Student: A tryptophan on one helix of the target, General stress protein 26 from bacteria, stands out at this site. The binder facing it is an 87-residue minibinder.

The target sequence: MVADTRQTLEKLLHSFSTAMLVTRSVDGTLRSRPMAIARVDQTDDVWFVTDIESGKVDEIDSDPVVNVALQNGSQYVSLSGTAAIIQDRMLLEEMWQEAWRVWFPKGKDDPNISLLRVRTIEGEYWDNSGQQGLKYLFEAGKAYLTGTRPAIDEDVHQKVDLR

The starting binder: HLSRAEQRRLRRDQRYREIGSTPEDDPFQFDIAMAIQFAQNNPAELRALLALFSRLLPLGRGGALSRRRVEILEIAIETVRRLLRRF

Backbone model:
């Protein structure tokens, strides 16, 4: 069962191209900003490209605990984990996309490029798309007629331990 | 002796003086990069972006955009041209 929910989360994550990365500022507040997703790997770690000079790098150096929030019209994901700044030239060249030249005009050799890896500890998803949404309505209707609770909460909404 | 974080802050402050804003918080830059990424495998969409950016550039140079955003647009045009050459 754990493998099925993890596989479901992994498939959901690949349907997103952007995410909100939430960090803790040095003043104690939470800050968030949109980030372009560079890669989702087989362990459900999420990779971003970032400027090593950015303020979010300072925040992560101070407190690596982060959240990654993803949404589209019917699918939502919350990832809890820790962030690390990864300066690995071979990995950057493997992940490089030409559109990133807008941020890094010198290309993949730009000295300001860094990767940001979020090692996920727990994921939580809500997926009301397609058949899962219809299944939920059917189970809610059945529960109403029988005086019971809907049976599909686990299929639509799941927490996944990624430790 | 300066920590790594202090060194980054000093470099960021210097860069801010040179360009007038920090790159990390510019939604114009983010939106342009994402538009190019979404279009990157579709030459018709890349040509549409190129036409749009090329029409916006003289307006930006005429004062509708900051100097930094004009530079972003110039880089975007070059990037789309590089992608189009792959087709």
């Amino acid at each position: 069962m754990v493998a099925d929910t993890r596989q479901t989360l992994e498939k959901l994550l690949h349907s997103f191209s952007t995410a909100m990365l939430v960090t803790r500022s040095v003043d104690g507040t939470l800050r968030s900003r949109p980030m372009a997703i560079a890669r989702v790997d087989q362990t459900d770690d999420v990779w971003f490209v970032t400027d090593i000079e950015s303020g979010k790098v300072d925040e992560i150096d101070s407190d690596p605990v982060v959240n990654v929030a993803l949404q589209n019209g019917s699918q939502y994901v919350s990832l809890s984990g820790t962030a690390a700044i990864i300066q690995d030239r071979m990995l950057l060249e493997e992940m490089w996309q030409e559109a990133w030249r807008v941020w890094f005009p010198k290309g993949k050799d730009d000295p300001n490029i860094s990767l940001l890896r979020v090692r996920t500890i727990e994921g939580e998803y809500w997926d009301n798309s397609g058949q899962q949404g219809l299944k939920y309505l059917f189970e809610a209707g059945k529960a109403y007629l029988t005086g019971t609770r809907p049976a599909i909460d686990e299929d639509v909404h799941q927490k996944v331990d990624l430790r | 002796h300066l920590s790594r974080a202090e060194q980054r802050r000093l470099r960021r402050d210097q860069r801010y003086r040179e360009i007038g804003s920090t790159p990390e918080d510019d939604p114009f830059q983010f939106d342009i990069a994402m538009a190019i990424q979404f279009a990157q495998n579709n030459p018709a969409e890349l040509r549409a972006l190129l036409a749009l950016f090329s029409r916006l550039l003289p307006l930006g140079r005429g004062g509708a955009l900051s100097r930094r955003r004009v530079e972003i647009l110039e880089i975007a045009i070059e990037t789309v041209r590089r992608l189009l050459r792959r087709f």

How does the binder meet that tryptophan?

Tutor: Target Trp103 and its neighbor Val102 lie against the binder's helix 2. Arginines on the binder's helix 1 face the target's acidic Asp51, Glu53, Asp58 and Asp61, while helix 4 reaches Glu98, Arg101 and Pro105. All structures and outcomes here are computed, with no experimental confirmation. Each step mutates the binder and is compared with the reference, the best design so far.

Student: How should p.Phe53Tyr rank against the starting design?

Tutor: Above it in predicted binding, so it becomes the reference. The mutation adds a hydroxyl to an aromatic ring in helix 3. Neither ring keeps in contact with the target, so the contacts leave the gain unexplained.

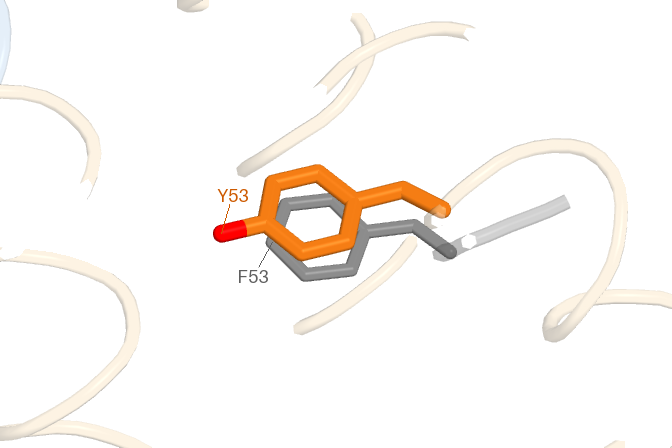
Close-up of p.Phe53Tyr, with the old side chain gray, the new one orange and no target residue (blue in these views) near enough to draw. Only one of the repeated predictions is pictured each time, with dashes for its possible hydrogen bonds; the text goes by what most predictions agree on, which may be fewer bonds.

Student: Does p.Arg17Ala lose affinity for the target?

Tutor: No, predicted affinity is preserved, and the reference stays. Neither arginine nor alanine at this helix 1 position has a lasting target contact, so the long, charged side chain seems dispensable.

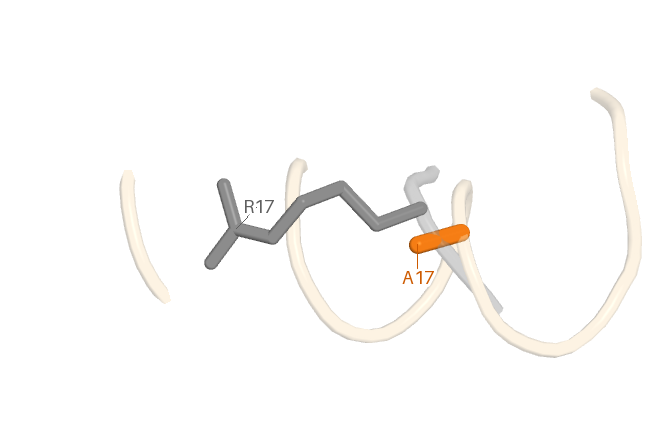
Close-up of p.Arg17Ala, with no target residue close enough to show.

Student: Explain whether p.Arg82Gln gains or loses affinity.

Tutor: It loses predicted affinity and is dropped. Arg82, in helix 4, forms a salt bridge with target Glu98 and rests against Arg101, despite their like charges. The shorter, neutral glutamine only grazes both. The bridge and packing apparently outweigh the repulsion.

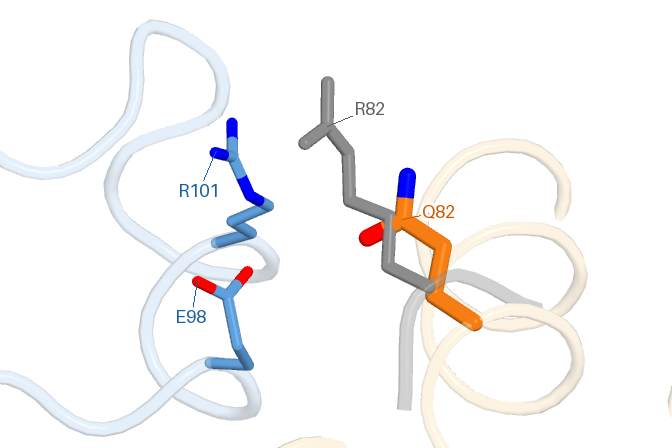
Close-up of p.Arg82Gln with target Glu98 and Arg101.

Student: Does binding get worse or better with p.Glu24Tyr?

Tutor: Worse, the prediction says, so Glu24 stays. This loop glutamate lies against target Ser54 and pairs with Lys56. Tyrosine instead packs against Met35 and Trp103 and hydrogen-bonds to the backbone of Ala36 and Val49. Binder Pro23 also comes to touch target Asp51 and Trp103, and binder Arg12 packs against Glu53. Fitting the ring may force the loop into a less favorable position, despite the added contacts.

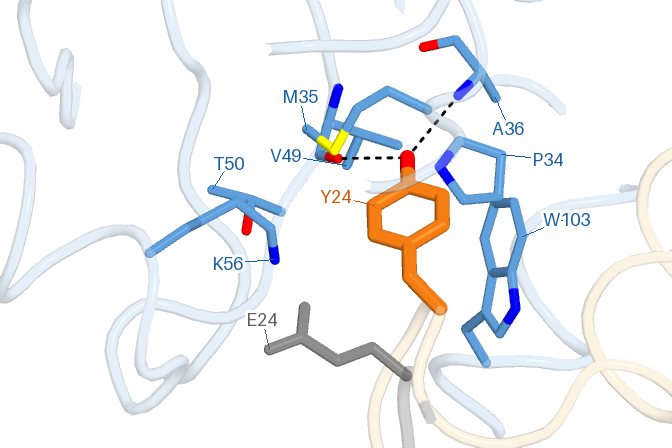
Close-up of p.Glu24Tyr with target residues including Met35, Ala36, Val49, Lys56 and Trp103.

Student: Would p.Ala33Val compromise the binder's hold?

Tutor: Unlikely; the hold is predicted to tighten, and this becomes the reference. Ala33, in helix 2, touches target Val102 and Trp103. Valine keeps both and reaches Ala99 and Trp100, probably filling this hydrophobic patch better. Binder Ile75 also gains contact with Val102, although binder Arg12 loses its hydrogen bond to the Glu53 backbone and binder Met34 leaves Ala36.

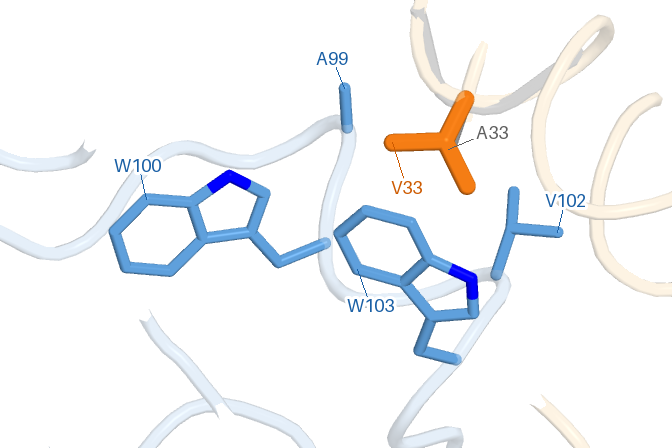
Close-up of p.Ala33Val with target Ala99, Trp100, Val102 and Trp103.

Student: Where should p.Gln37Arg rank?

Tutor: Level with the reference in predicted binding, so it is not kept. Gln37, in helix 2, hydrogen-bonds to target Trp100. Arginine instead lies along target Gln97 and hydrogen-bonds to it and to the backbone of target Ile37. It looks like an even trade of polar partners.

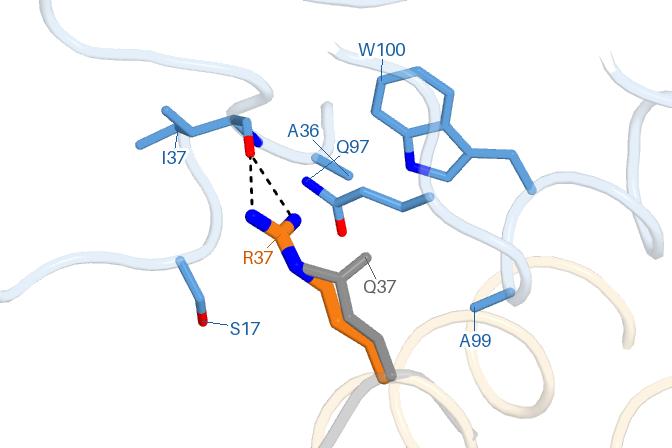
Close-up of p.Gln37Arg with target residues including Ile37, Gln97 and Trp100.

Student: Do p.Arg8Glu and p.Glu24Gln together lose affinity?

Tutor: Yes, predicted affinity is lost, and neither is kept. Arg8, in helix 1, rests against target Glu53 and forms a salt bridge with Asp58; glutamate holds on to neither. Gln24 gives up the Lys56 bridge, touching target Thr50 and hydrogen-bonding to the backbone of Val49 and Asp51. Binder Met34 regains Ala36. A negative charge facing an acidic surface is a plausible cause, but this step cannot separate the two mutations.

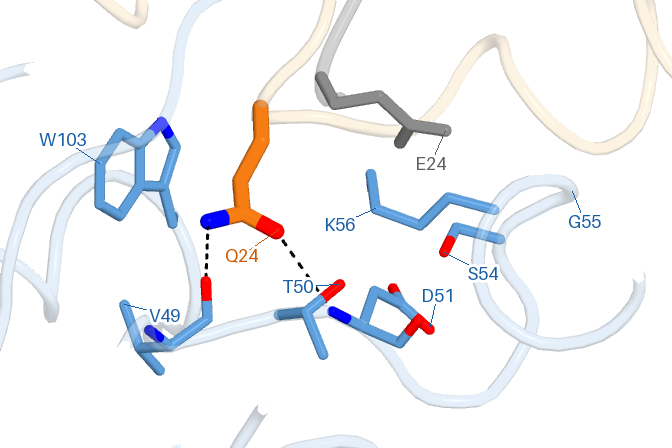
Close-up of p.Glu24Gln with target residues including Val49, Thr50, Asp51 and Lys56.

Student: Explain whether p.Ser3Thr gains or loses affinity.

Tutor: Neither; computed affinity is conserved, and Ser3 stays. Threonine adds a methyl group in the loop before helix 1, where neither residue has a regular partner on the target.

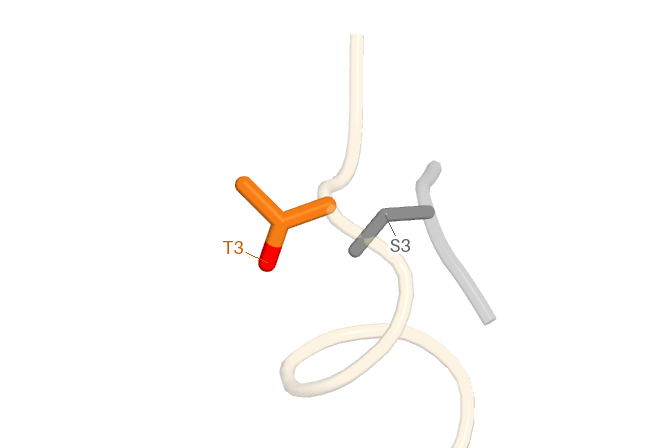
Close-up of p.Ser3Thr, with no target residue within drawing range.

Student: Is binding worse or better with p.Ala5His?

Tutor: Most likely neither, going by the prediction, so the reference stands. Ala5, in helix 1, just brushes target Asp58. The larger histidine settles against it, and binder Met34 again meets target Ala36, but these additions seem to count for little.

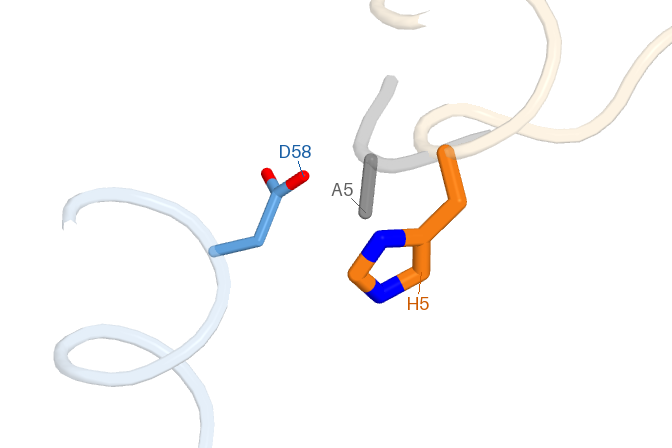
Close-up of p.Ala5His with target Asp58.

Student: Would p.Val33Met with p.Leu83Arg compromise the hold?

Tutor: Yes, it is predicted to weaken, and both are discarded. Met33 touches the same target residues as valine. Leu83, in helix 4, packs against target Glu98, whereas arginine finds no stable contact, even with its opposite charge. Binder Gln29 stops packing against Trp103 and binder Ile75 against Val102, while binder Arg8 gains Ile52 and binder Thr22 gains Asp51 and Glu53. Crowding by methionine, the loss of leucine, or both could be responsible.

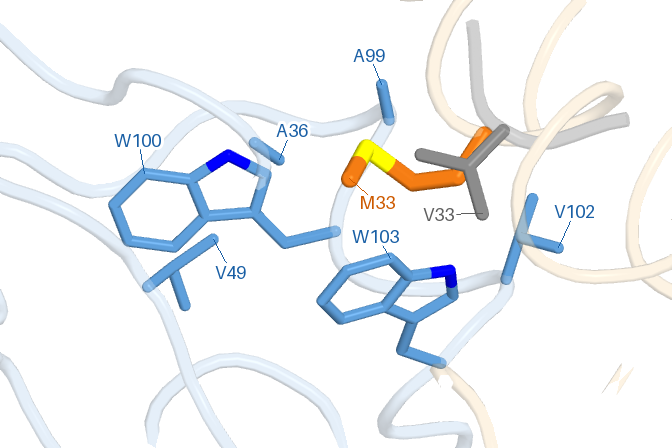
Close-up of p.Val33Met with target residues including Ala99, Trp100, Val102 and Trp103.

Student: How should p.Ala5Met rank?

Tutor: Level with the reference in the prediction, so Ala5 remains. Like histidine, methionine turns a glancing touch on target Asp58 into packing, and binder Arg12 recovers its hydrogen bond to the Glu53 backbone. Neither side chain brings a full positive charge to the aspartate, which may be why extra bulk achieves so little.

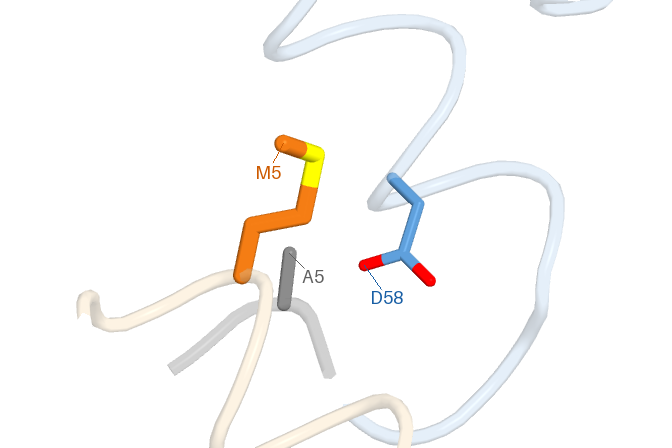
Close-up of p.Ala5Met with target Asp58.

Student: Does p.Val33Ile lose affinity?

Tutor: Yes, predicted affinity falls, and valine stays. Isoleucine still touches target Ala99, Val102 and Trp103, but no longer Trp100. Binder Arg8 gains Val57, and binder Arg12 regains the Glu53 backbone. Isoleucine is only one carbon larger, so I infer a snug space, which would also fit the methionine result.

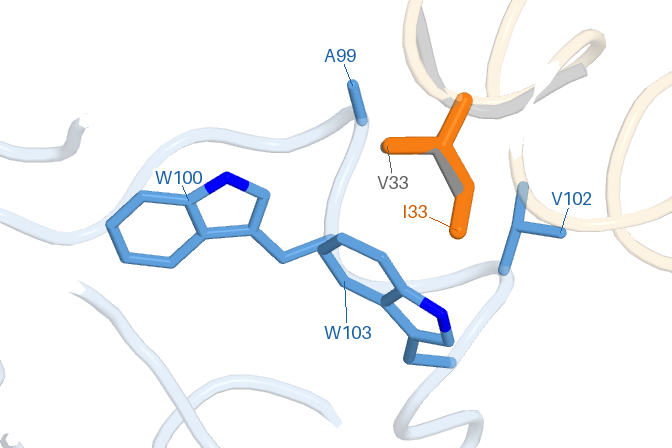
Close-up of p.Val33Ile with target Ala99, Trp100, Val102 and Trp103.

Student: Explain whether p.Glu24Gly gains or loses affinity.

Tutor: Neither; predicted affinity holds, and the reference is unchanged. Glycine abandons the salt bridge with target Lys56 and only skims Asp51. That bridge therefore seems optional, and its loss alone is unlikely to explain the earlier tyrosine and glutamine results.

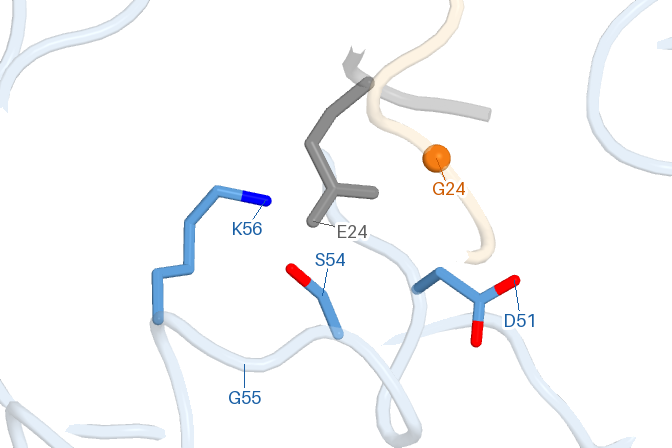
Close-up of p.Glu24Gly with target Asp51, Ser54, Gly55 and Lys56.

Student: Does binding get worse or better with p.Arg11His?

Tutor: Neither is expected, and Arg11 stays. This helix 1 arginine pairs with target Glu53, while histidine makes no persistent contact. Here is another salt bridge that seems expendable, perhaps because neighboring arginines still serve the acidic patch.

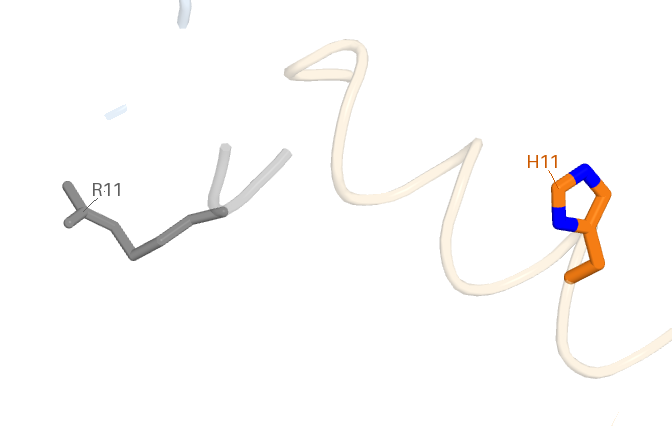
Close-up of p.Arg11His, with the old binder laid onto the new pose and no target residue near enough to draw.

Student: Would p.Arg9Lys compromise the hold?

Tutor: Unlikely; the modelled hold stays the same, as does the reference. Arg9, in helix 1, scarcely reaches target Asp58. Lysine keeps the charge and loses that marginal touch. Binder Arg12 again bonds to the Glu53 backbone, a contact that comes and goes without tracking the outcome.

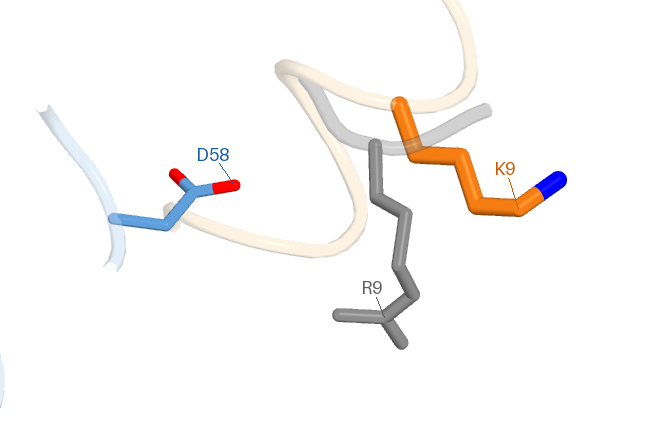
Close-up of p.Arg9Lys with target Asp58.

Student: How should p.Gln37Asn with p.Ala48Gly rank?

Tutor: Above the reference in predicted binding, and both are carried forward. The shorter Asn37 exchanges glutamine's hydrogen bond to target Trp100 for packing against Ala99. Position 48, in helix 3, has no sustained target contact as alanine or glycine. Helix 2 might sit better with asparagine, or glycine might adjust the fold, but neither mutation can take the credit alone.

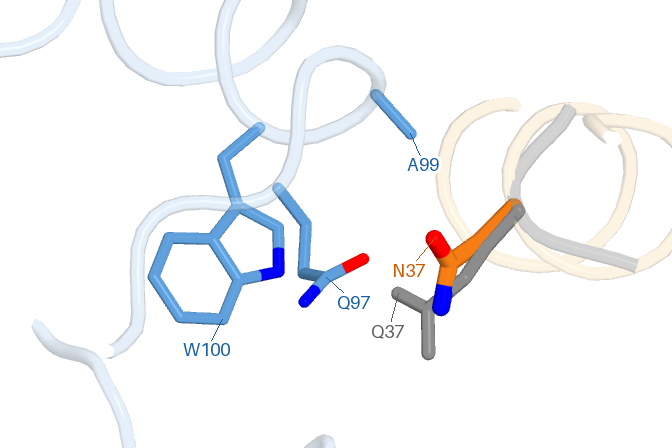
Close-up of p.Gln37Asn with target Gln97, Ala99 and Trp100.

Student: Does p.Val33Asn lose affinity?

Tutor: Yes, the predicted loss is large, and valine stays. In this reference, Val33 lies against target Ala99, Val102 and Trp103. With asparagine, the binder has no reliably predicted placement, so new contacts cannot be described. Asparagine is close to valine in size, but its amide needs hydrogen-bond partners that this hydrophobic patch probably cannot supply.

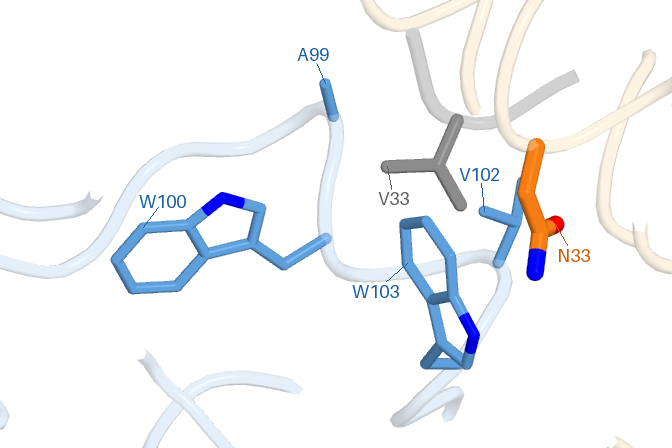
Close-up of p.Val33Asn with target Ala99, Trp100, Val102 and Trp103.

Student: Which design comes out best overall?

Tutor: The one combining p.Ala33Val, p.Gln37Asn, p.Ala48Gly and p.Phe53Tyr. It is predicted to bind far better than the start, with a confidently modelled interface.

Its sequence: HLSRAEQRRLRRDQRYREIGSTPEDDPFQFDIVMAINFAQNNPAELRGLLALYSRLLPLGRGGALSRRRVEILEIAIETVRRLLRRF

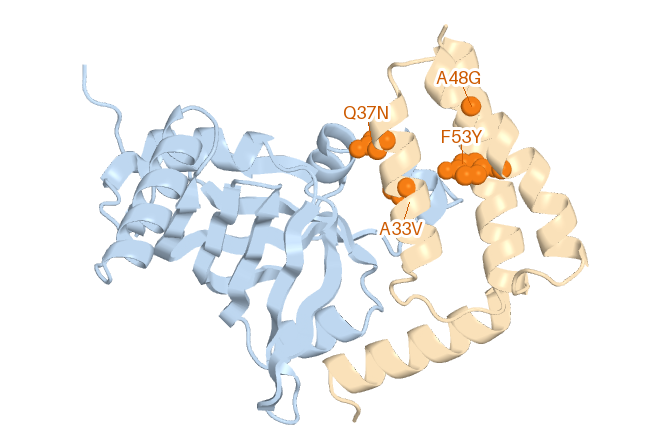
The whole final complex, with the target pale blue, the binder pale orange and side chains that differ from the start as orange spheres.

Student: What does this target want from a binder?

Tutor: The predictions favor a closely fitted hydrophobic face on helix 2. Binder position 33 does best with valine against target Ala99, Val102 and Trp103: alanine seems too small, isoleucine too large and asparagine far too polar. Around it, binder Phe30 covers target Thr18, Pro34, Met35, Ala36 and Trp103, while binder Gln29, Ile32, Met34 and Ile36 extend the contact, though none of these is varied. Asn37 beside target Ala99 is favored in combination with Gly48, and Tyr53 helps for reasons the contacts do not show.

On the flanks, the predictions favor a long, positive side chain at binder position 82, beside target Glu98 and Arg101, although its salt bridge is absent from the final model. Binder Arg8, Arg12 and Arg15 pair with target Asp51, Asp58 and Asp61. Keeping Arg8 and Leu83 is prudent, though each is replaced only alongside another mutation. Positions 3, 5, 9, 11 and 17 tolerate the substitutions tried. The choices to avoid are tyrosine at loop position 24, glutamine at 82 and, above all, a polar side chain such as asparagine at 33.